The surface this nanobody covers is a patch of helices and connecting loops on an Hpt domain-containing protein from Lachnospiraceae. Every structure and binding outcome here comes from computation, and none has been checked by experiment.

The target sequence: MTEEMKRELEQAGIRTEQALERFMGNEMLLERFLKKFLDDPNYGKLMKAMEEGDPKRAFEAAHTLKGVAGNLSMEPLMDAAGRITEALRKDRWEEAEALKPRIRAVYEETAGALKRIF

The starting nanobody: EVQLVESGGGLVQPGGSLRLSCAASGRLSNAIQMGWFRQAPGKGRELVASISVIDGTTYYPDSVEGRFTISRDNAKRMVYLQMNSLRAEDTAVYYCAAGLLLGELGFELYWGQGTQVTVSS

Numbering runs sequentially along each chain, without an antibody scheme. Initially, binder Q33, F37, L47, S50 and L109 gather around target M24, while the third binding loop, CDR3, lies against target F23, L29, F33, K36 and D40. Each step modifies the baseline, the best design so far.

Problem: How do G35→L and Y59→L affect recognition of the target?

Solution: Predicted recognition suffers badly. Binder G35 in CDR1 grazes target M24, while Y59 in CDR2 rests on target G25 and hydrogen-bonds to N26. Leucine cannot make that bond and may crowd position 35, but the variant has no reliable pose to show either effect. The baseline stays.

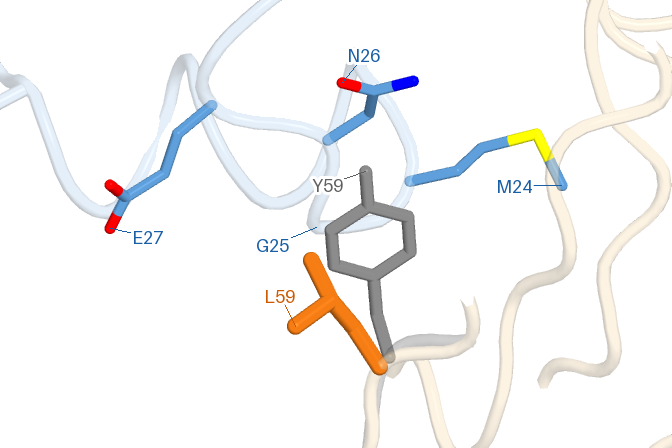
Y59→L is overlaid on the baseline pose, with the old side chain gray, the new one orange and target M24, G25 and N26 blue. In every panel, a dashed line is a polar contact in that particular model; the text follows the consensus of the predictions, so the two can differ.

Problem: Do L105→E and G106→W make a stronger or a weaker candidate?

Solution: Much weaker, by prediction, so neither is kept. In CDR3, L105 lies against target K36 and D40, and G106 skims target F33. The variant cannot be placed with confidence. Glutamate might be repelled by D40, or tryptophan might not fit.

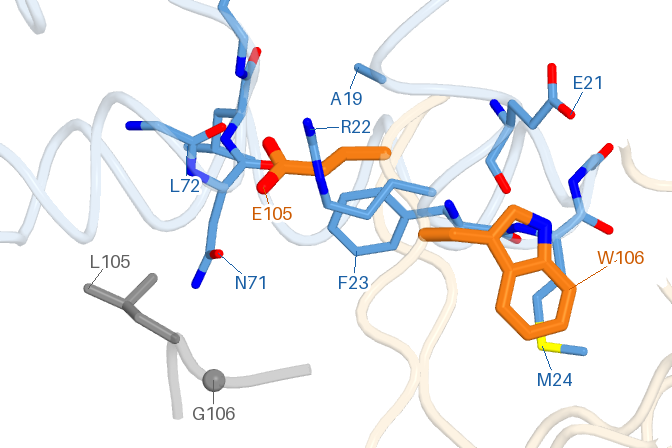
L105→E and G106→W are overlaid on the baseline pose, with target R22, F23 and N71.

Problem: What would you expect from Q33→F and M34→L?

Solution: Expect far weaker binding. In CDR1, Q33 touches target M24 and hydrogen-bonds to N26, whereas binder M34 hardly reaches M24. No convincing complex emerges afterward. Phenylalanine lacks glutamine's hydrogen-bonding amide, a plausible cause, though the substitutions cannot be separated. Both are dropped.

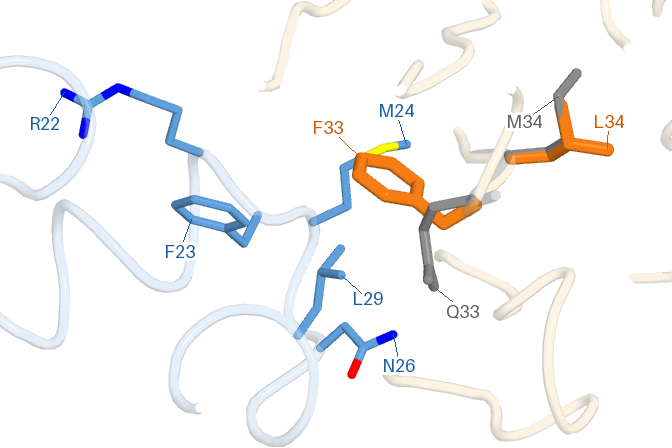
Q33→F and M34→L are overlaid on the baseline pose, with target M24, N26 and L29.

Problem: What happens to recognition with E104→K and F107→H?

Solution: It falls sharply in the prediction, and the baseline holds. In CDR3, E104 only brushes target F33 and K36, but F107 sits against target F23, L29 and F33. The new pose is uncertain. Polar histidine may suit those hydrophobic neighbors poorly, and lysine brings a like charge near K36.

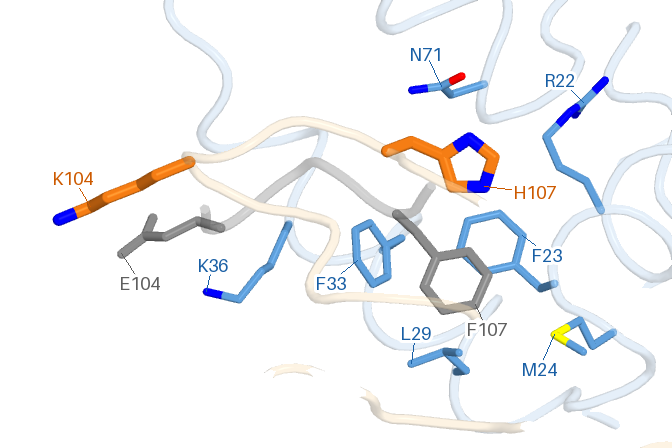
F107→H and E104→K are overlaid on the baseline pose, with target F23, F33 and K36.

Problem: Is a variant with A97→T and F107→T stronger or weaker?

Solution: Far weaker, as modeled, and it is discarded. In CDR3, T97 meets target M24 more fully than alanine does, but T107 keeps only F23 of its three target partners. Binder Q33 also loses target M24, and framework L47 loses its packing and backbone hydrogen bond with target E21. Threonine may be too small and polar for position 107.

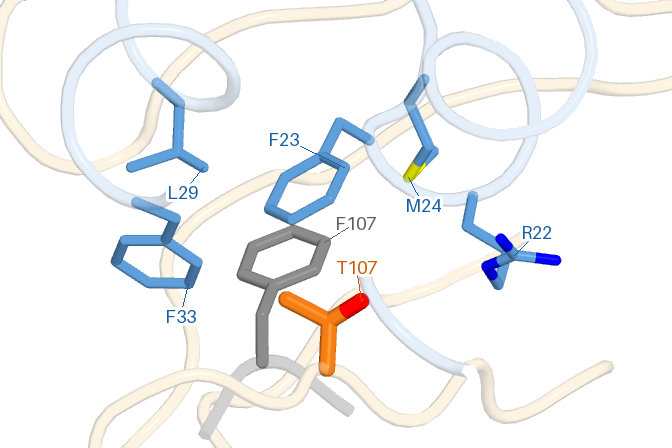
F107→T is shown with target F23, L29 and F33.

Problem: What should we expect if G99→L and G106→L are applied?

Solution: Expect stronger binding, probably. Two CDR3 glycines with little contact gain hydrophobic side chains: L99 reaches target F23, and L106 covers target G67 and V68. Binder L105 adds a backbone hydrogen bond to target N71, binder F107 trades target L29 for N71, and binder L47 lets go of target E21. The newly covered helical surface plausibly outweighs the losses. Both leucines enter the baseline.

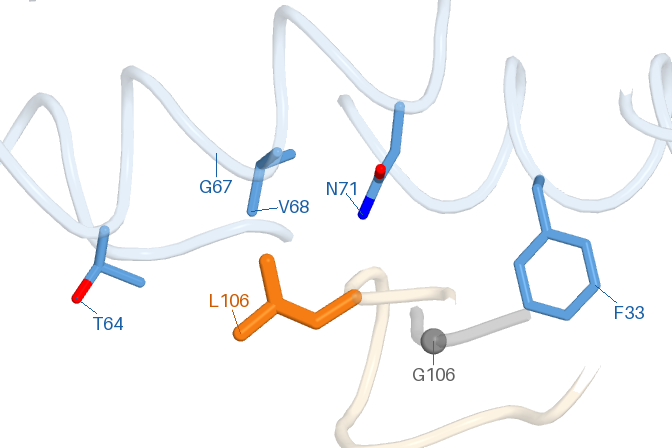
G106→L is shown with target T64, G67, V68 and N71.

Problem: How does recognition respond to S50→I and F107→E?

Solution: Computed recognition suffers greatly, so both are set aside. S50 in CDR2 hydrogen-bonds to the backbone of target M24, and binder F107 contacts target F23 and N71. The variant finds no dependable pose. Isoleucine removes the bonding hydroxyl, while glutamate puts a charge beside an aromatic ring; either could be costly.

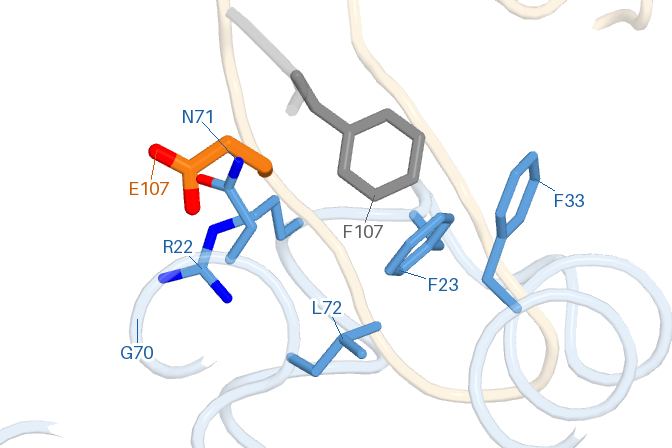
F107→E is overlaid on the baseline pose, with target R22, F23 and N71.

Problem: Would S52→E with F107→Y be a stronger or a weaker candidate?

Solution: Weaker, the prediction says. E52 in CDR2 hydrogen-bonds to target N26, which serine scarcely reaches. Binder Y107 retains target F23 and N71 and adds hydrogen bonds to R22 and the N71 backbone, while binder L109 gains target R22. These added contacts do not explain the decline, though stripping water from polar groups may cost more than the bonds repay. The baseline stands.

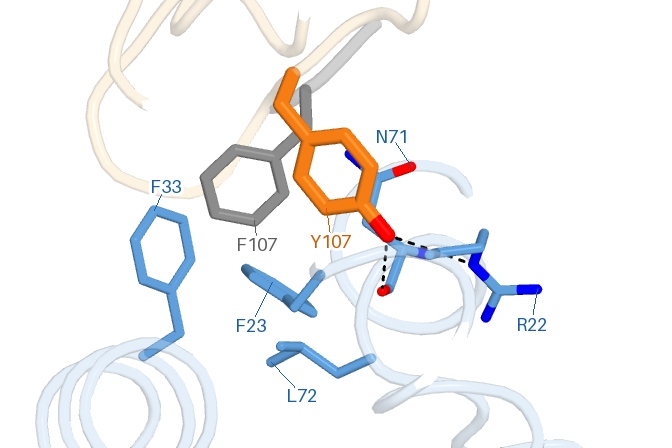
F107→Y is shown with target R22, F23 and N71.

Problem: What do you anticipate from G35→K and E104→W?

Solution: Expect much weaker binding. In this baseline, binder E104 forms a salt bridge with target K36, and binder G35 just reaches target M24. Tryptophan cannot keep the bridge, and lysine, like leucine earlier, may lack room at 35. Without a trustworthy pose the cause remains open, and neither is kept.

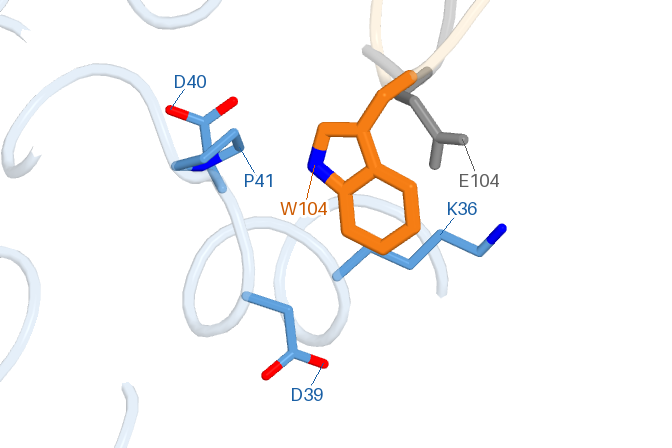
E104→W is shown with target K36, D39 and D40.

Problem: What do F107→I and L109→T do to recognition?

Solution: Predicted recognition improves, and both join the baseline. Binder I107 keeps target F23 and N71 and adds R22 and F33. Position 109 in CDR3 only skirts target R22 and M24, before and after. A branched hydrocarbon may fit between these helices better than a flat ring, although threonine's share is not isolated.

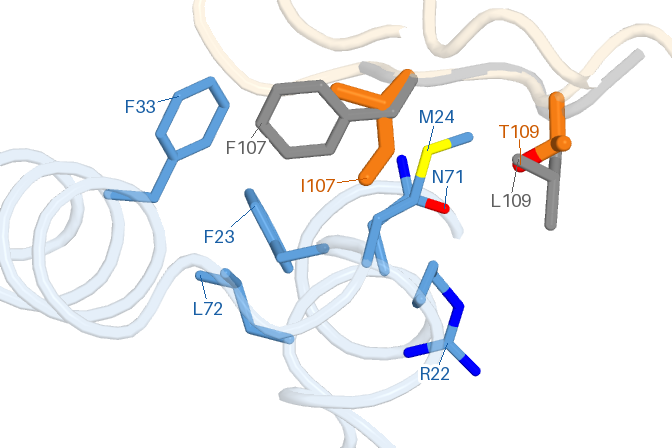
F107→I and L109→T are shown with target R22, F23, M24, F33 and N71.

Problem: Do Q33→W and S52→I strengthen or weaken the candidate?

Solution: They weaken it severely in the prediction and are dropped. Binder Q33 lies against target M24 and bonds to N26, which binder S52 lightly touches. The variant has no credible placement. Both aromatic replacements at 33 accompany large losses, suggesting that this loop prefers a slender, polar partner.

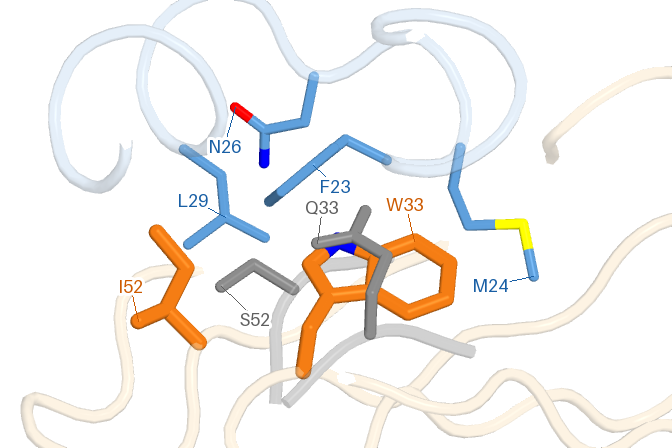
Q33→W and S52→I are shown with target M24, N26 and L29.

Problem: What would you expect of L106→T with I107→H?

Solution: Expect a large loss of binding. Binder T106 gives up leucine's packing against target G67 and V68. Binder H107 keeps all four of isoleucine's partners and hydrogen-bonds with target N71, so lost contact cannot be blamed there. Reduced cover at 106 or buried polarity at 107 could be responsible. The baseline is unchanged.

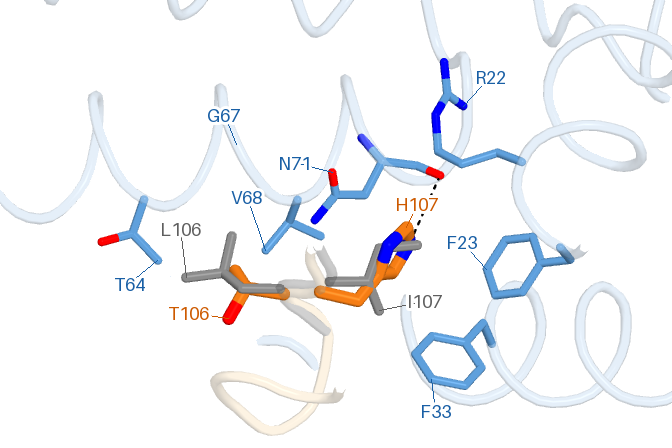
I107→H and L106→T are shown with target F23, G67, V68 and N71.

Problem: How is recognition affected by I32→L and E104→G?

Solution: Modeled recognition improves, and both carry forward. L32 in CDR1 touches target L29 and F33, just as isoleucine does. Binder E104 by now only grazes target F33 and K36, and glycine makes no lasting contact. The contacts leave this gain unexplained; a subtler fit or a freer CDR3 backbone is possible.

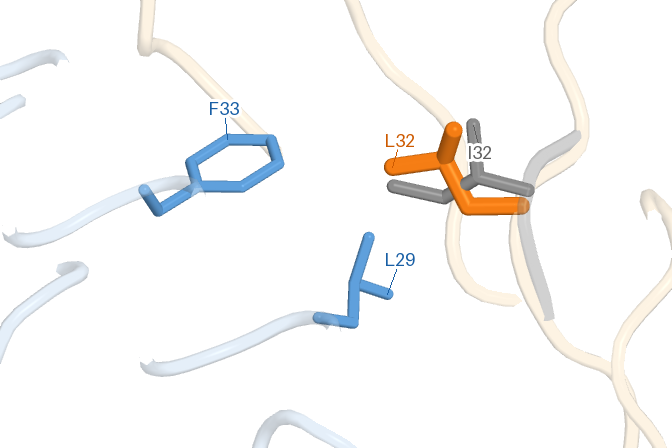
I32→L is shown with target L29 and F33.

Problem: Is the candidate stronger or weaker with L101→P and T109→Y?

Solution: Weaker, it seems from the model, so the baseline remains. Binder Y109 turns glancing contact into packing against target R22 and M24 and bonds to the R22 backbone. However, P101 in CDR3 loses leucine's contact with target F33, and binder I107 loses its backbone hydrogen bond to target N71. Proline's rigid ring may distort the loop.

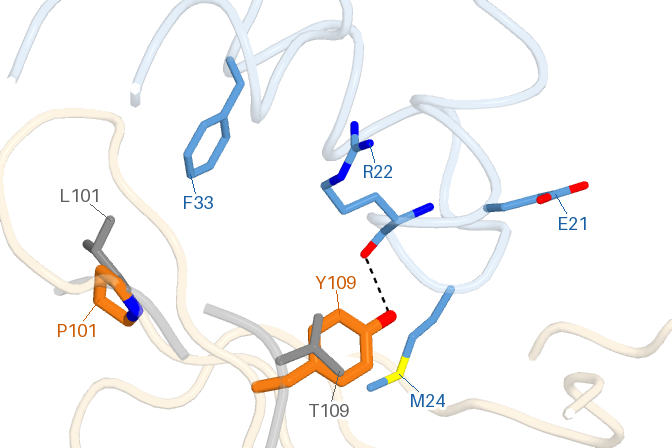
T109→Y and L101→P are shown with target R22, M24 and F33.

Problem: What should follow from L105→I and L106→A?

Solution: Expect weaker binding, likely. Binder I105 retains target F33, K36, F37, D40 and V68. Binder A106 loses target T64, G67 and V68 and merely brushes N71. Alanine's short reach is the more visible explanation, though the altered branching at 105 may matter too. Both leucines stay.

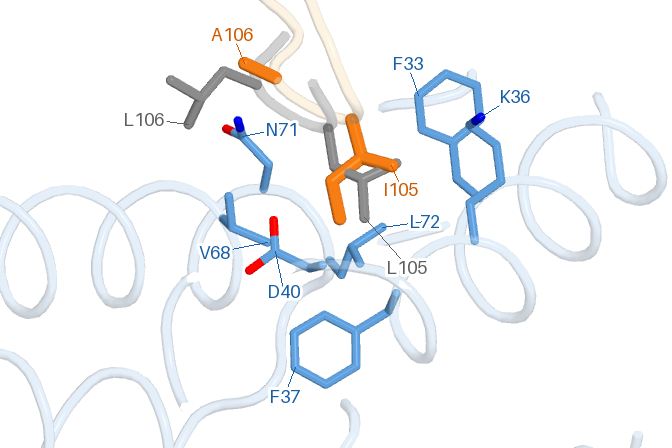
L105→I and L106→A are shown with target F33, K36, F37, V68 and N71.

Problem: How does recognition fare with S50→D and S52→G?

Solution: It suffers heavily in the prediction. Binder D50 loses serine's packing and hydrogen bond with target M24, G52 has no stable contact, and Y59 leaves target G25. New contacts from binder A97 and L99 to target M24, and a bond from binder T109 to the target R22 backbone, do not compensate. Aspartate's charge may be unwelcome where a small hydroxyl fits. Both serines stay.

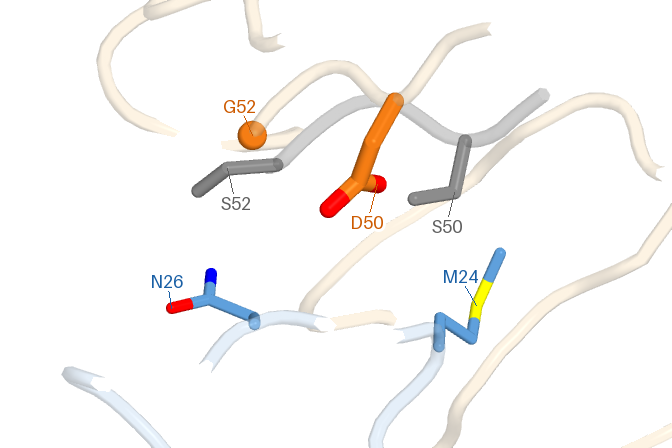
S50→D and S52→G are shown with target M24 and N26.

Problem: Would Y59→S and L99→F give a stronger or a weaker candidate?

Solution: Much weaker, as computed, and neither is adopted. Binder F99 extends from target F23 to R22, M24 and L29, while binder S59 nearly loses tyrosine's contact with target G25. Losing the tyrosine may expose the target loop, or phenylalanine may crowd it despite touching more residues.

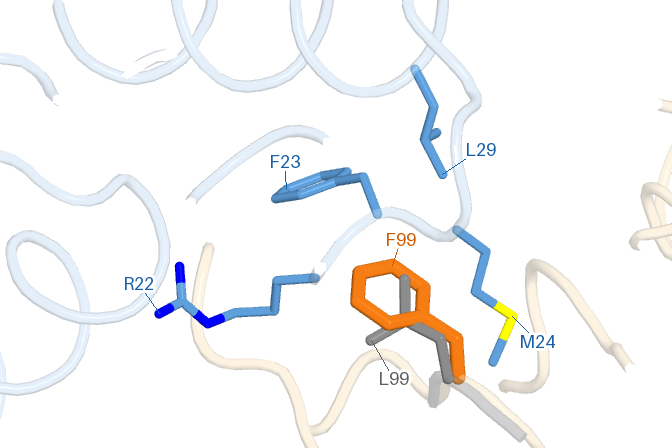
L99→F is shown with target R22, F23, M24 and L29.

The best design overall carries I32→L, G99→L, E104→G, G106→L, F107→I and L109→T. It is predicted to bind far better than the start, through a confidently modeled interface.

Its sequence: EVQLVESGGGLVQPGGSLRLSCAASGRLSNALQMGWFRQAPGKGRELVASISVIDGTTYYPDSVEGRFTISRDNAKRMVYLQMNSLRAEDTAVYYCAALLLLGGLLIETYWGQGTQVTVSS

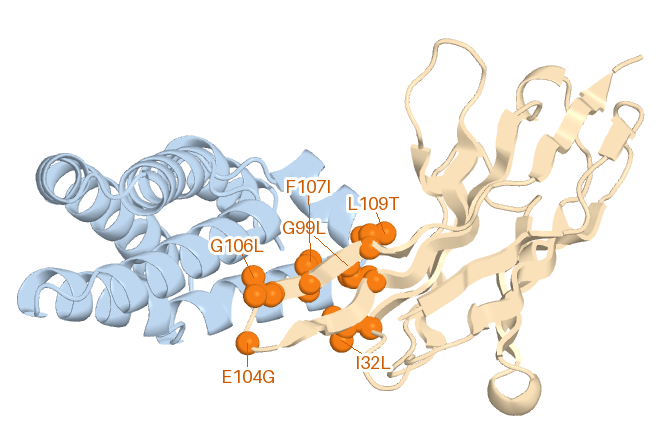
The final complex shows the target in pale blue, the binder in pale orange and side chains that differ from the start as orange spheres.

On this target's helices, the predictions favor medium-sized aliphatic side chains. Binder L99 meets target F23, binder L32 and L101 meet target F33, and binder L105 spans target F33, K36, F37, D40 and V68. Binder L106 covers target T64, G67 and V68, while binder I107 fits among target R22, F23, F33 and N71, with a backbone hydrogen bond to the last.

At the target's M24 to N26 loop, they favor the binder's original residues: Q33 bonding to N26, a small S50 bonding to the M24 backbone, Y59 over G25, and framework F37 and L47 against M24.

They disfavor polar or charged residues at binder position 107, short side chains at 106, aromatics at 33, bulk at 35, proline at 101 and replacement of S50 or Y59. Because the substitutions come in pairs, each preference is an inference. Extra contacts alone do not ensure better predicted binding; the favored design extends hydrophobic cover over the helices while preserving its hydrogen bonds to the loop.